# Fitting an antibody to a charged loop surface

How can an antibody grip a site made largely of loops and crowded with long, charged side chains? Lysine and arginine offer both charged tips and hydrocarbon stems, while loops expose backbone groups that can accept or donate hydrogen bonds. The target here is a GIY-YIG domain-containing protein from the Patescibacteria group.

Target: MFYIYILKSKKDNNLYIGSTNNLKRRFFEHNEGGVYSTKDRRPLVLIYYEAYKSESDARHREHNLKLRSKALAQLRKRIVDSLNFNPPSRKS

Starting antibody Fv: VH: EVQLVESGGGLVQPGGSLRLSCAASGFTFSDKNMSWVRQAPGKGLEWVATISGEEGSTYYLDSVKGRFTISRDSSKNTLYLQMNSLRAEDTAVYYCAPEKLSSFEYWGQGTLVTVSS VL: DIQMTQSPSSLSASVGDRVTITCKASQNIYKYVAWYQQKPGKAPKTLIYLASRLKTGVPSRFSGSGSGTDFTLTISSLQPEDFATYFCLQDYGKYDTFGQGTKVEIK

Structure prediction before any mutation:
């Protein structure tokens, strides 16, 4: 399976949209600093994902969401509570 | 058994070039952020450069940007640092280190680079 | 760039003393701090990661605390093998930054 996913940064409250074939691994990579585009935006919270059988379908979906198209606007309307999710601060 | 062996250090004149190597074993190299960290004699630690795992993006300390190039060869499980236009202030022991959990997980023993006339 | 100001730069202590070393970050770095021990002629060795988590094999007399901008490494009862130089590292930004180091010497 291939995934598109949306992370929310607790630092800037903005979104990150990506794709992967292993969602759990990729989410941990973001938060341990392994993804430099989000390293200085940690901590990141996973708020939404979609699964596709086809890698090309997942990449097409990711592309459309990143361009701030009508697709992202429609998705935001469907996930209002997820977009406003604010988990408790993590302590050691 | 994680092992990191740095090599390629030596004595070089200002303006010269050296290529450092770091041979890694005991872990999968290609999916890890890999860094060079240096320490001038009697001084503290200074991060020099990082190459990111899957993305392959490179990041440099400002004072070495444009002179140093970090790269990797995943088929040989080896990290490189090409150092050009060397200056006296580049004199240091150079360590390579993989990153995990926002820390440098393992360190090699280092290779000494001496830049002097 | 994120600056890490480590203090003190050196200290003298006796075996059995409680030792405290601090690092202050120039901006919020949440918990993304590590602590290292280095003995002369040796590579650094990880003690603490994610501000407070002890690396496997490190003695429990070492502990880390803090979040945000203020971070502390504590050695609860100093042992002869603990005379070394200690560094903090921030790994929040795209450019990693070490503190200046703290040399712990025998009194």
């Amino acid at each position: 399976m291939f995934y598109i996913y949306i992370l929310k940064s607790k630092k800037d409250n903005n979104l990150y949209i990506g794709s992967t074939n292993n969602l759990k691994r990729r989410f941990f990579e973001h938060n341990e600093g392994g993804v430099y585009s989000t390293k200085d935006r940690r901590p990141l919270v996973l708020i939404y994902y979609e699964a596709y059988k086809s890698e090309s379908d997942a990449r097409h979906r990711e592309h459309n969401l990143k361009l701030r198209s009508k697709a992202l606007a429609q998705l935001r309307k469907r996930i209002v509570d997820s977009l406003n999710f604010n988990p408790p601060s993590r302590k050691s | 058994e994680v092992q990191l062996v740095e090599s390629g250090g030596g004595l070089v004149q200002p303006g010269g070039s050296l290529r450092l190597s770091c041979a890694a074993s005991g872990f999968t190299f290609s999916d890890k952020n890999m860094s060079w960290v240096r320490q001038a004699p009697g001084k503290g630690l200074e991060w020099v450069a990082t190459i990111s795992g899957e993305e392959g993006s490179t990041y440099y300390l400002d004072s070495v940007k444009g002179r140093f190039t970090i790269s990797r060869d995943s088929s040989k499980n080896t990290l490189y640092l090409q150092m050009n236009s060397l200056r006296a202030e580049d004199t240091a022991v150079y360590y390579c280190a993989p990153e995990k959990l926002s820390s440098f997980e393992y360190w090699g023993q280092g290779t000494l680079v001496t830049v002097s006339s | 760039d994120i600056q890490m100001t480590q203090s003190p730069s050196s200290l003298s202590a006796s075996v059995g003393d409680r030792v405290t070393i601090t690092c202050k970050a120039s901006q919020n770095i949440y918990k993304y701090v590590a602590w290292y021990q280095q003995k002369p002629g040796k590579a650094p060795k990880t003690l603490i990661y994610l501000a407070s988590r002890l690396k496997t094999g490190v003695p429990s007399r070492f502990s880390g605390s803090g979040s945000g901008t203020d971070f502390t490494l504590t050695i609860s009862s100093l042992q002869p093998e603990d005379f070394a130089t200690y560094f903090c590292l921030q790994d929040y930004g795209k450019y990693d930054t070490f503190g200046q180091g703290t040399k712990v010497e025998i009194k």

All structures and outcomes below are model predictions, not laboratory measurements. HC and LC mark the antibody's heavy and light chains, each numbered sequentially; residues without a prefix belong to the target. Each trial is compared with the current lead, initially the starting Fv.

## The light-chain loops and Arg42

Problem 1. What follows from HC Glu99→Gly, LC Ser52→Arg and LC Tyr92→Asp together? HC Glu99 grazes Gly33, Tyr36 and Lys39, and LC Ser52 has no lasting contact. LC Tyr92 packs against Lys11, Asp40 and Arg42, hydrogen-bonding to the backbone of the latter two.

Solution. Predicted affinity decreases sharply, and no reliable pose emerges. Losing the tyrosine's contacts may contribute, but the mutations cannot be separated.

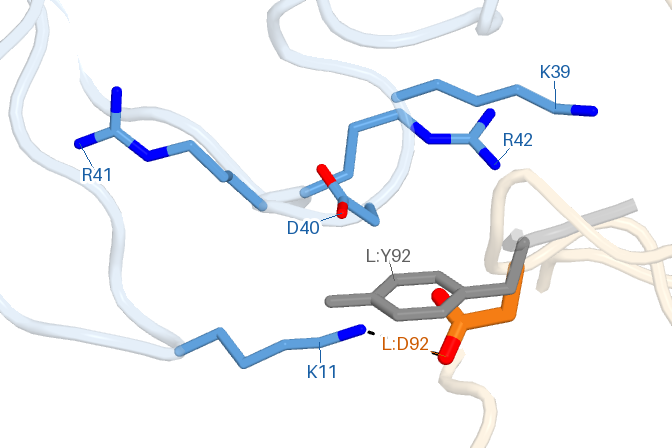
LC Tyr92→Asp near Lys11, Asp40 and Arg42, with the old side chain gray, the new one orange and target residues blue. The close-ups each come from a single predicted structure, whose polar contacts are dashed; the text goes by what most predictions agree on, which may be fewer bonds.

Problem 2. LC Tyr32 rests against Arg42, and the backbone of LC Gly93 hydrogen-bonds to Lys39. How do LC Tyr32→Asn and LC Gly93→Lys fare?

Solution. Predicted affinity decreases steeply, leaving no dependable pose. Asparagine may cover the arginine poorly, or the added lysine may repel Lys39.

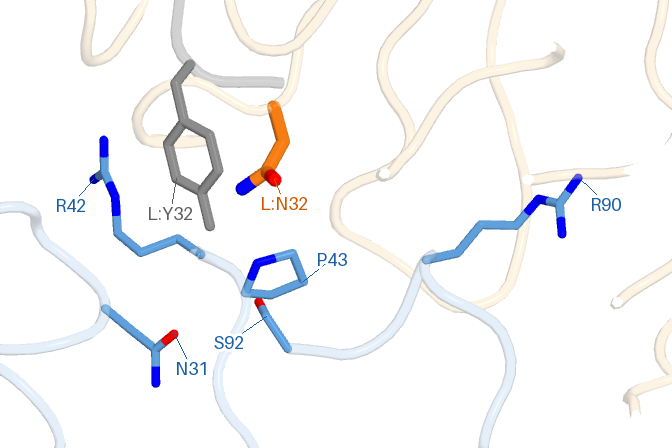
LC Tyr32→Asn beside Arg42 and Pro43.

## The heavy chain at Tyr36

Problem 3. HC Ser52 lies against Tyr36. What does HC Ser52→Tyr do?

Solution. Predicted affinity decreases. The ring contacts Gly34 and Tyr36, and LC Lys94 gains a salt bridge to Asp40. However, HC Asn33 loses its hydrogen bond to Gly33 and HC Thr50 leaves Tyr36, suggesting that the bulk displaces neighbors in this setting.

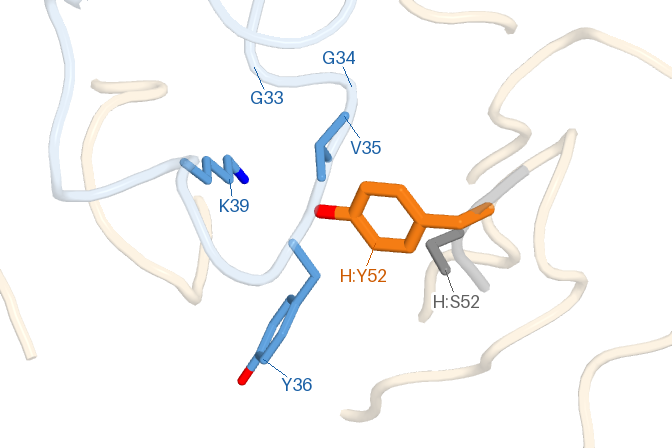
HC Ser52→Tyr near Gly34 and Tyr36.

## The Asp40–Arg42 stretch

Problem 4. What happens with LC Tyr92→Asp alone, at the position touching Lys11, Asp40 and Arg42?

Solution. This mutation suffices for a large decrease in predicted affinity, with no reliable pose. Aspartate probably falls short of the tyrosine's backbone partners while bringing negative charge near Asp40.

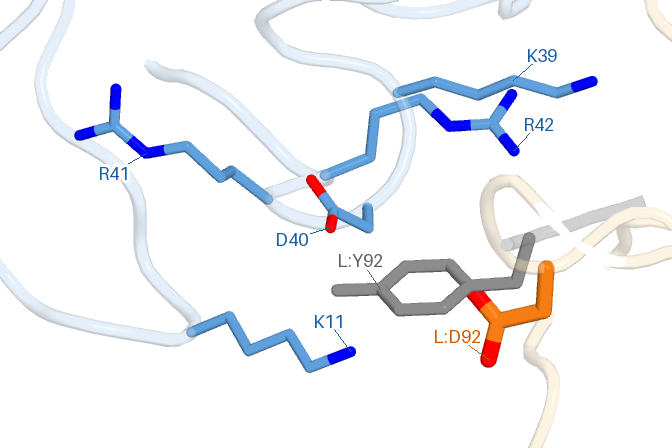
LC Tyr92→Asp among Lys11, Asp40 and Arg42.

## Around Gly33 and Arg26

Problem 5. HC Asn33 hydrogen-bonds to the Gly33 backbone and touches Gly34 and Tyr36. HC Glu54 pairs with Arg26, close to the like-charged Glu29. What comes of HC Asn33→Phe with HC Glu54→Gln?

Solution. Predicted affinity decreases greatly, and the model cannot settle on a pose. Crowding by phenylalanine, loss of the salt bridge, or both could be responsible.

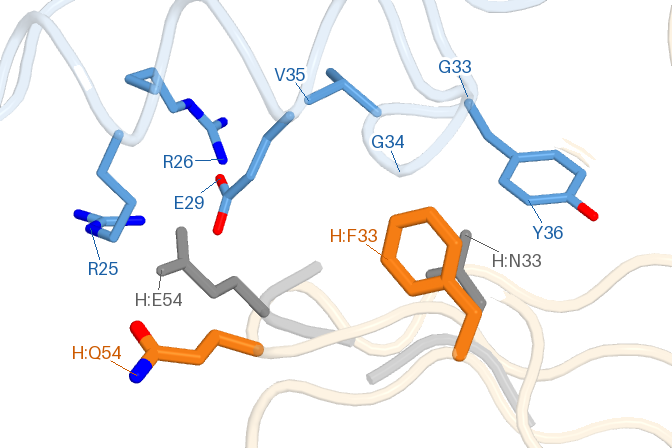
HC Asn33→Phe and HC Glu54→Gln overlaid on the lead's pose, near Arg26, Gly33 and Tyr36.

## Between Lys11 and Pro43

Problem 6. LC Tyr30 packs against Pro43, while LC Gly93 bonds to Lys39 through its backbone. How does the design respond to LC Tyr30→Trp and LC Gly93→Gln?

Solution. Predicted affinity increases, and both mutations enter the current lead. Tryptophan spans Pro43 and Lys11, and glutamine preserves the backbone bond. Broader packing may outweigh the loss of hydrogen bonds from HC Asn33 to Gly33 and HC Ser102 to Glu32, though neither mutation is tested alone.

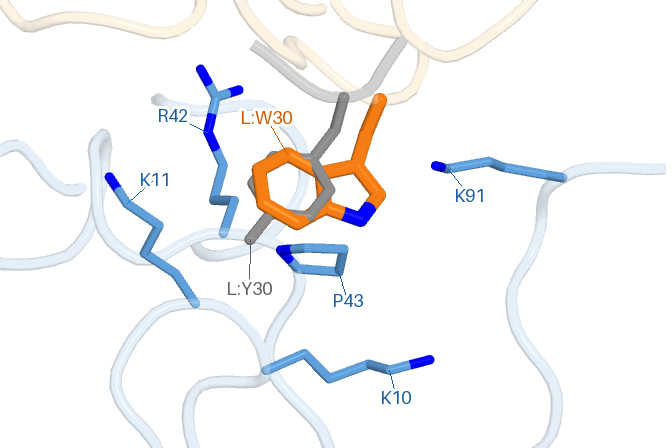
LC Tyr30→Trp near Lys11 and Pro43.

Problem 7. In the current lead, HC Thr50 touches Tyr36, HC Glu99 bonds to Tyr36 and Lys39, and LC Tyr92 engages Asp40 and Arg42. What about HC Thr50→Ile, HC Glu99→Asp and LC Tyr92→Asp?

Solution. Predicted affinity decreases. Isoleucine still touches Tyr36, HC Asp99 retains only the Lys39 salt bridge, and LC Asp92 pairs with Lys11. Other salt bridges form too, but apparently cannot offset the lost backbone bonds and the packing lost by HC Asn33, HC Tyr59 and HC Leu101.

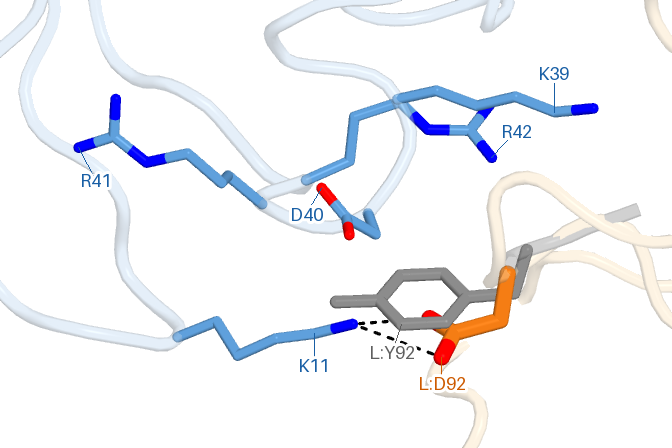
LC Tyr92→Asp with Lys11, Asp40 and Arg42.

Problem 8. LC Tyr92 packs against Asp40 and Arg42 and bonds to their backbone. What is the effect of LC Tyr92→Gln?

Solution. Predicted affinity increases, so the current lead adopts it. Glutamine hydrogen-bonds to Lys11 and the Arg42 backbone, while LC Tyr32 gains contact with Pro43. A ring is evidently dispensable here: the neutral amide, longer than aspartate, probably reaches both partners without repelling Asp40.

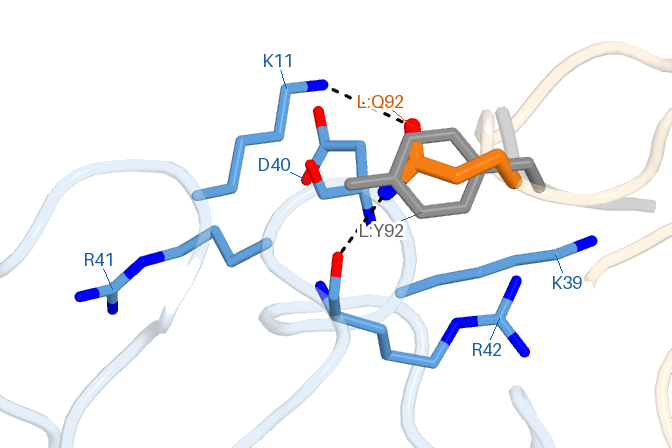
LC Tyr92→Gln near Lys11 and Arg42.

## The Gly33–Tyr36 loop

Problem 9. HC Asn33 now bonds to the Gly34 backbone and touches Tyr36. Does HC Asn33→Pro matter?

Solution. Predicted affinity is essentially unchanged, and the current lead stays. Proline keeps the Tyr36 contact without the hydrogen bond, and HC Leu101 stops packing against Glu32. A compact side chain seems sufficient.

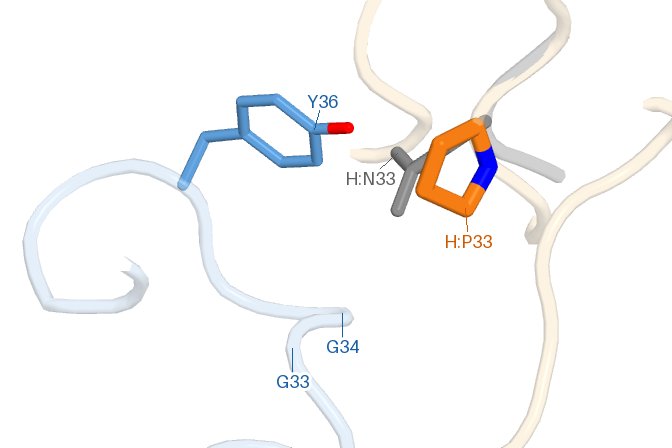
HC Asn33→Pro beside Gly34 and Tyr36.

## Arg42, Lys39 and Glu32

Problem 10. LC Tyr32 lies against Arg42 and Pro43. What does LC Tyr32→Glu bring?

Solution. It brings a large decrease in predicted affinity and no trustworthy pose. Although glutamate complements arginine's charge, it probably cannot replace a flat ring against arginine and proline.

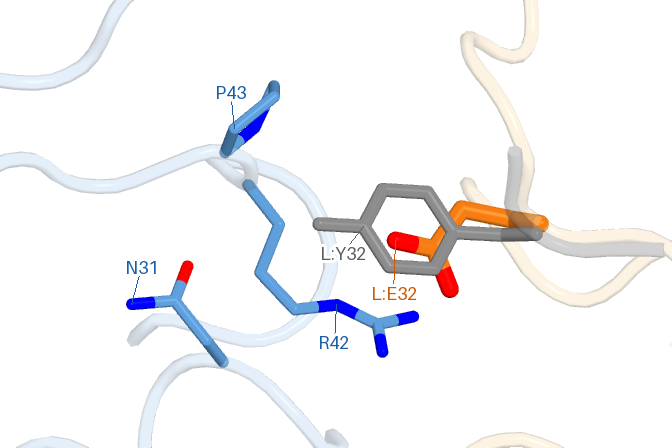
LC Tyr32→Glu overlaid on the lead's pose, near Arg42 and Pro43.

Problem 11. HC Glu54 pairs with Arg26, LC Tyr32 covers Arg42 and Pro43, and LC Asp91 pairs with Lys39 while its backbone bonds to Arg42. How do HC Glu54→Leu, LC Tyr32→Arg and LC Asp91→Pro perform?

Solution. Predicted affinity decreases drastically, with no credible pose. Removing acids and adding arginine plausibly works against this basic surface, though individual effects are unknown.

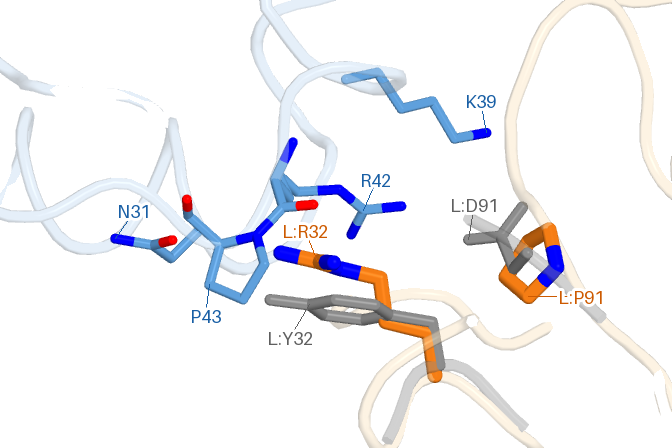
LC Tyr32→Arg and LC Asp91→Pro overlaid on the lead's pose, near Lys39, Arg42 and Pro43.

Problem 12. HC Glu99 bonds to Tyr36 and Lys39, and LC Tyr32 contacts Arg42 and Pro43. What results from HC Glu99→Lys with LC Tyr32→Asp?

Solution. The pose becomes uncertain and predicted affinity decreases sharply. Lysine may repel Lys39, but losing the ring could be enough by itself.

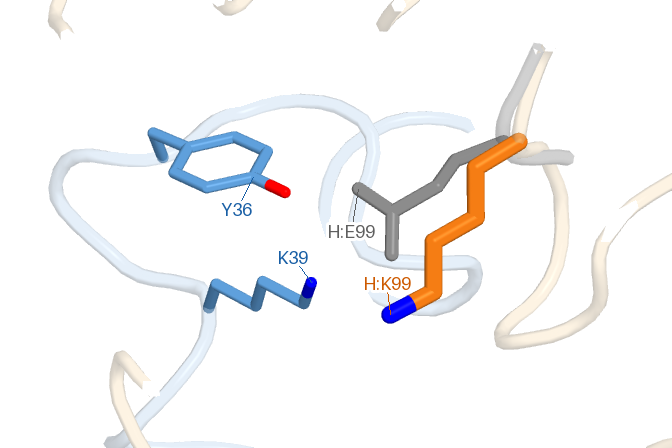
HC Glu99→Lys overlaid on the lead's pose, near Tyr36 and Lys39.

Problem 13. HC Lys100 only brushes Glu32. What changes with HC Lys100→His?

Solution. Predicted affinity holds about level, so the mutation is not kept. Histidine hydrogen-bonds to Glu32, perhaps gaining little over interactions with water.

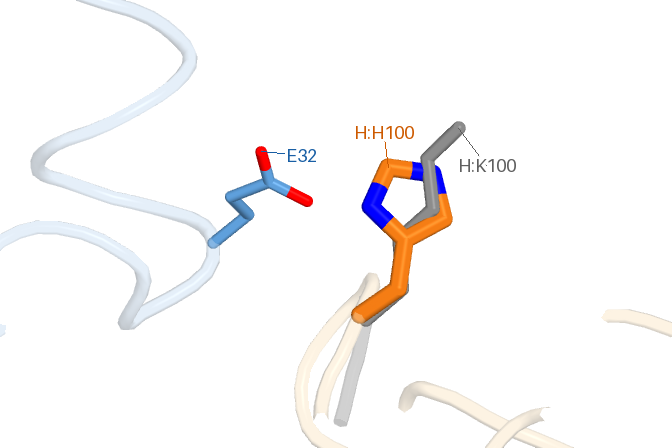
HC Lys100→His beside Glu32.

## The surroundings of Tyr36

Problem 14. HC Ser52 touches Tyr36, whereas HC Phe29 and HC Ser57 make no lasting target contact. What do HC Phe29→Ile, HC Ser52→Tyr and HC Ser57→Glu do together?

Solution. Predicted affinity increases, and all three join the current lead. HC Tyr52 packs against Tyr36 and Lys39, HC Glu57 meets Tyr36, and HC Ile29 stays off the target. HC Asn33 and HC Thr50 leave Tyr36, but HC Asn33 switches back to Gly33, LC Asp91 pairs with Arg42, and LC Lys94 bonds to the Tyr36 backbone. Since the same tyrosine was unfavorable in trial 3, its value probably depends on the accompanying or earlier mutations.

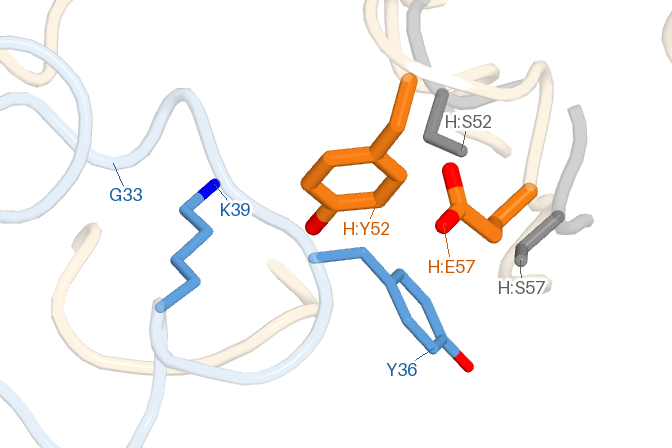
HC Ser52→Tyr and HC Ser57→Glu near Tyr36 and Lys39.

## From Pro43 to Lys11

Problem 15. LC Tyr32 still contacts Arg42 and Pro43. How does LC Tyr32→Glu fare in this background?

Solution. Predicted affinity again decreases steeply, without a reliable pose. The remodeled heavy chain apparently cannot compensate for the missing ring.

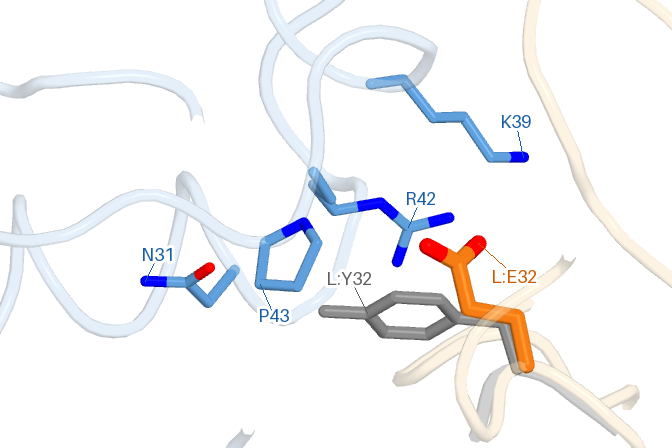
LC Tyr32→Glu overlaid on the lead's pose, beside Arg42 and Pro43.

Problem 16. HC Glu99 pairs with Lys39, LC Gln92 bonds to Lys11 and the Asp40 and Arg42 backbone, and LC Gln93 skims Lys11, Lys39 and Asp40. What follows HC Glu99→Tyr, LC Gln92→Tyr and LC Gln93→Arg?

Solution. Predicted affinity decreases. HC Tyr99 contacts Glu32 and Gly33, giving up the salt bridge. LC Tyr92 contacts Arg42 and Lys11 but drops the Lys11 hydrogen bond. LC Arg93 pairs with Asp40 yet sits near Lys11, which LC Trp30 no longer touches. Poorer matching to both lysines is a plausible cause.

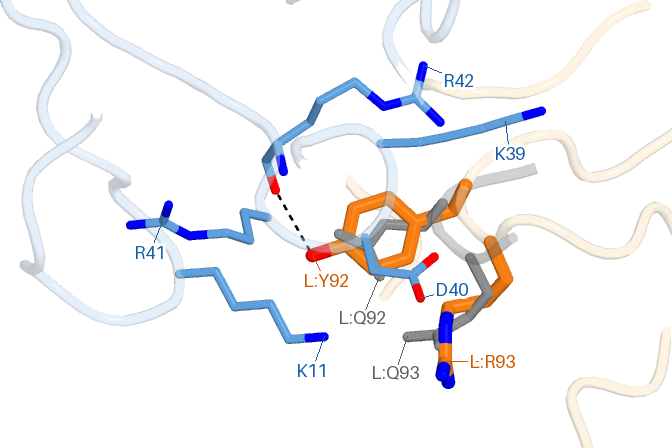
LC Gln92→Tyr and LC Gln93→Arg near Lys11, Asp40 and Arg42.

## Arg26 and Ser92

Problem 17. HC Glu54 forms a salt bridge with Arg26, and LC Arg53 touches and hydrogen-bonds to Ser92. What about HC Glu54→Tyr with LC Arg53→Gln?

Solution. Predicted affinity decreases. Tyrosine packs against Arg26 in place of the salt bridge, and glutamine loses hold of Ser92. Either loss could explain it.

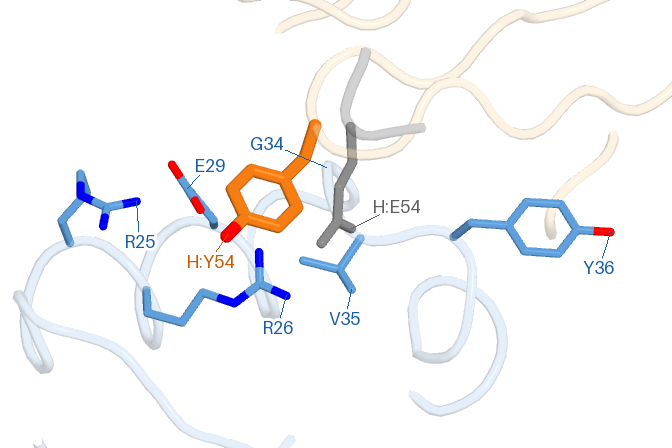
HC Glu54→Tyr near Arg26 and Glu29.

## What this target wants

The best design comes from trial 14, with a large increase in predicted affinity over the start and a confidently modelled interface. It carries HC Phe29→Ile, HC Ser52→Tyr, HC Ser57→Glu, LC Tyr30→Trp, LC Tyr92→Gln and LC Gly93→Gln.

Final Fv: VH: EVQLVESGGGLVQPGGSLRLSCAASGFTISDKNMSWVRQAPGKGLEWVATIYGEEGETYYLDSVKGRFTISRDSSKNTLYLQMNSLRAEDTAVYYCAPEKLSSFEYWGQGTLVTVSS VL: DIQMTQSPSSLSASVGDRVTITCKASQNIWKYVAWYQQKPGKAPKTLIYLASRLKTGVPSRFSGSGSGTDFTLTISSLQPEDFATYFCLQDQQKYDTFGQGTKVEIK

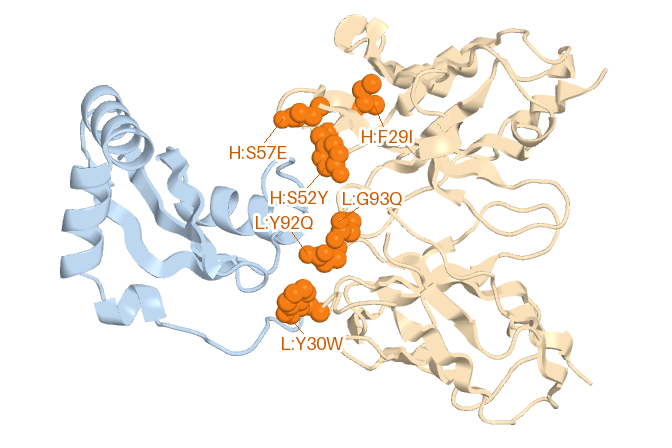
The final complex, with target pale blue, binder pale orange and side chains changed from the start as orange spheres.

The predictions favor an aromatic ring at LC 32 against Arg42 and Pro43, and a neutral amide at LC 92 reaching Lys11 and the Asp40–Arg42 backbone. These have the clearest support from single mutations.

Combined mutations and modelled contacts also favor LC Trp30 across Lys11 and Pro43, and HC Tyr52, HC Glu57 and HC Tyr59 around Tyr36. Acids suit HC 54, facing Arg26, and HC 99 and LC 91, facing Lys39. HC 33 accepts compact asparagine or proline.

The predictions argue against swapping LC Tyr32 for a charged or small polar residue, placing aspartate at LC 92, or adding positive charge near Lys11 and Lys39. Nearby opposite charge alone is a poor reason to give up close packing or backbone hydrogen bonds.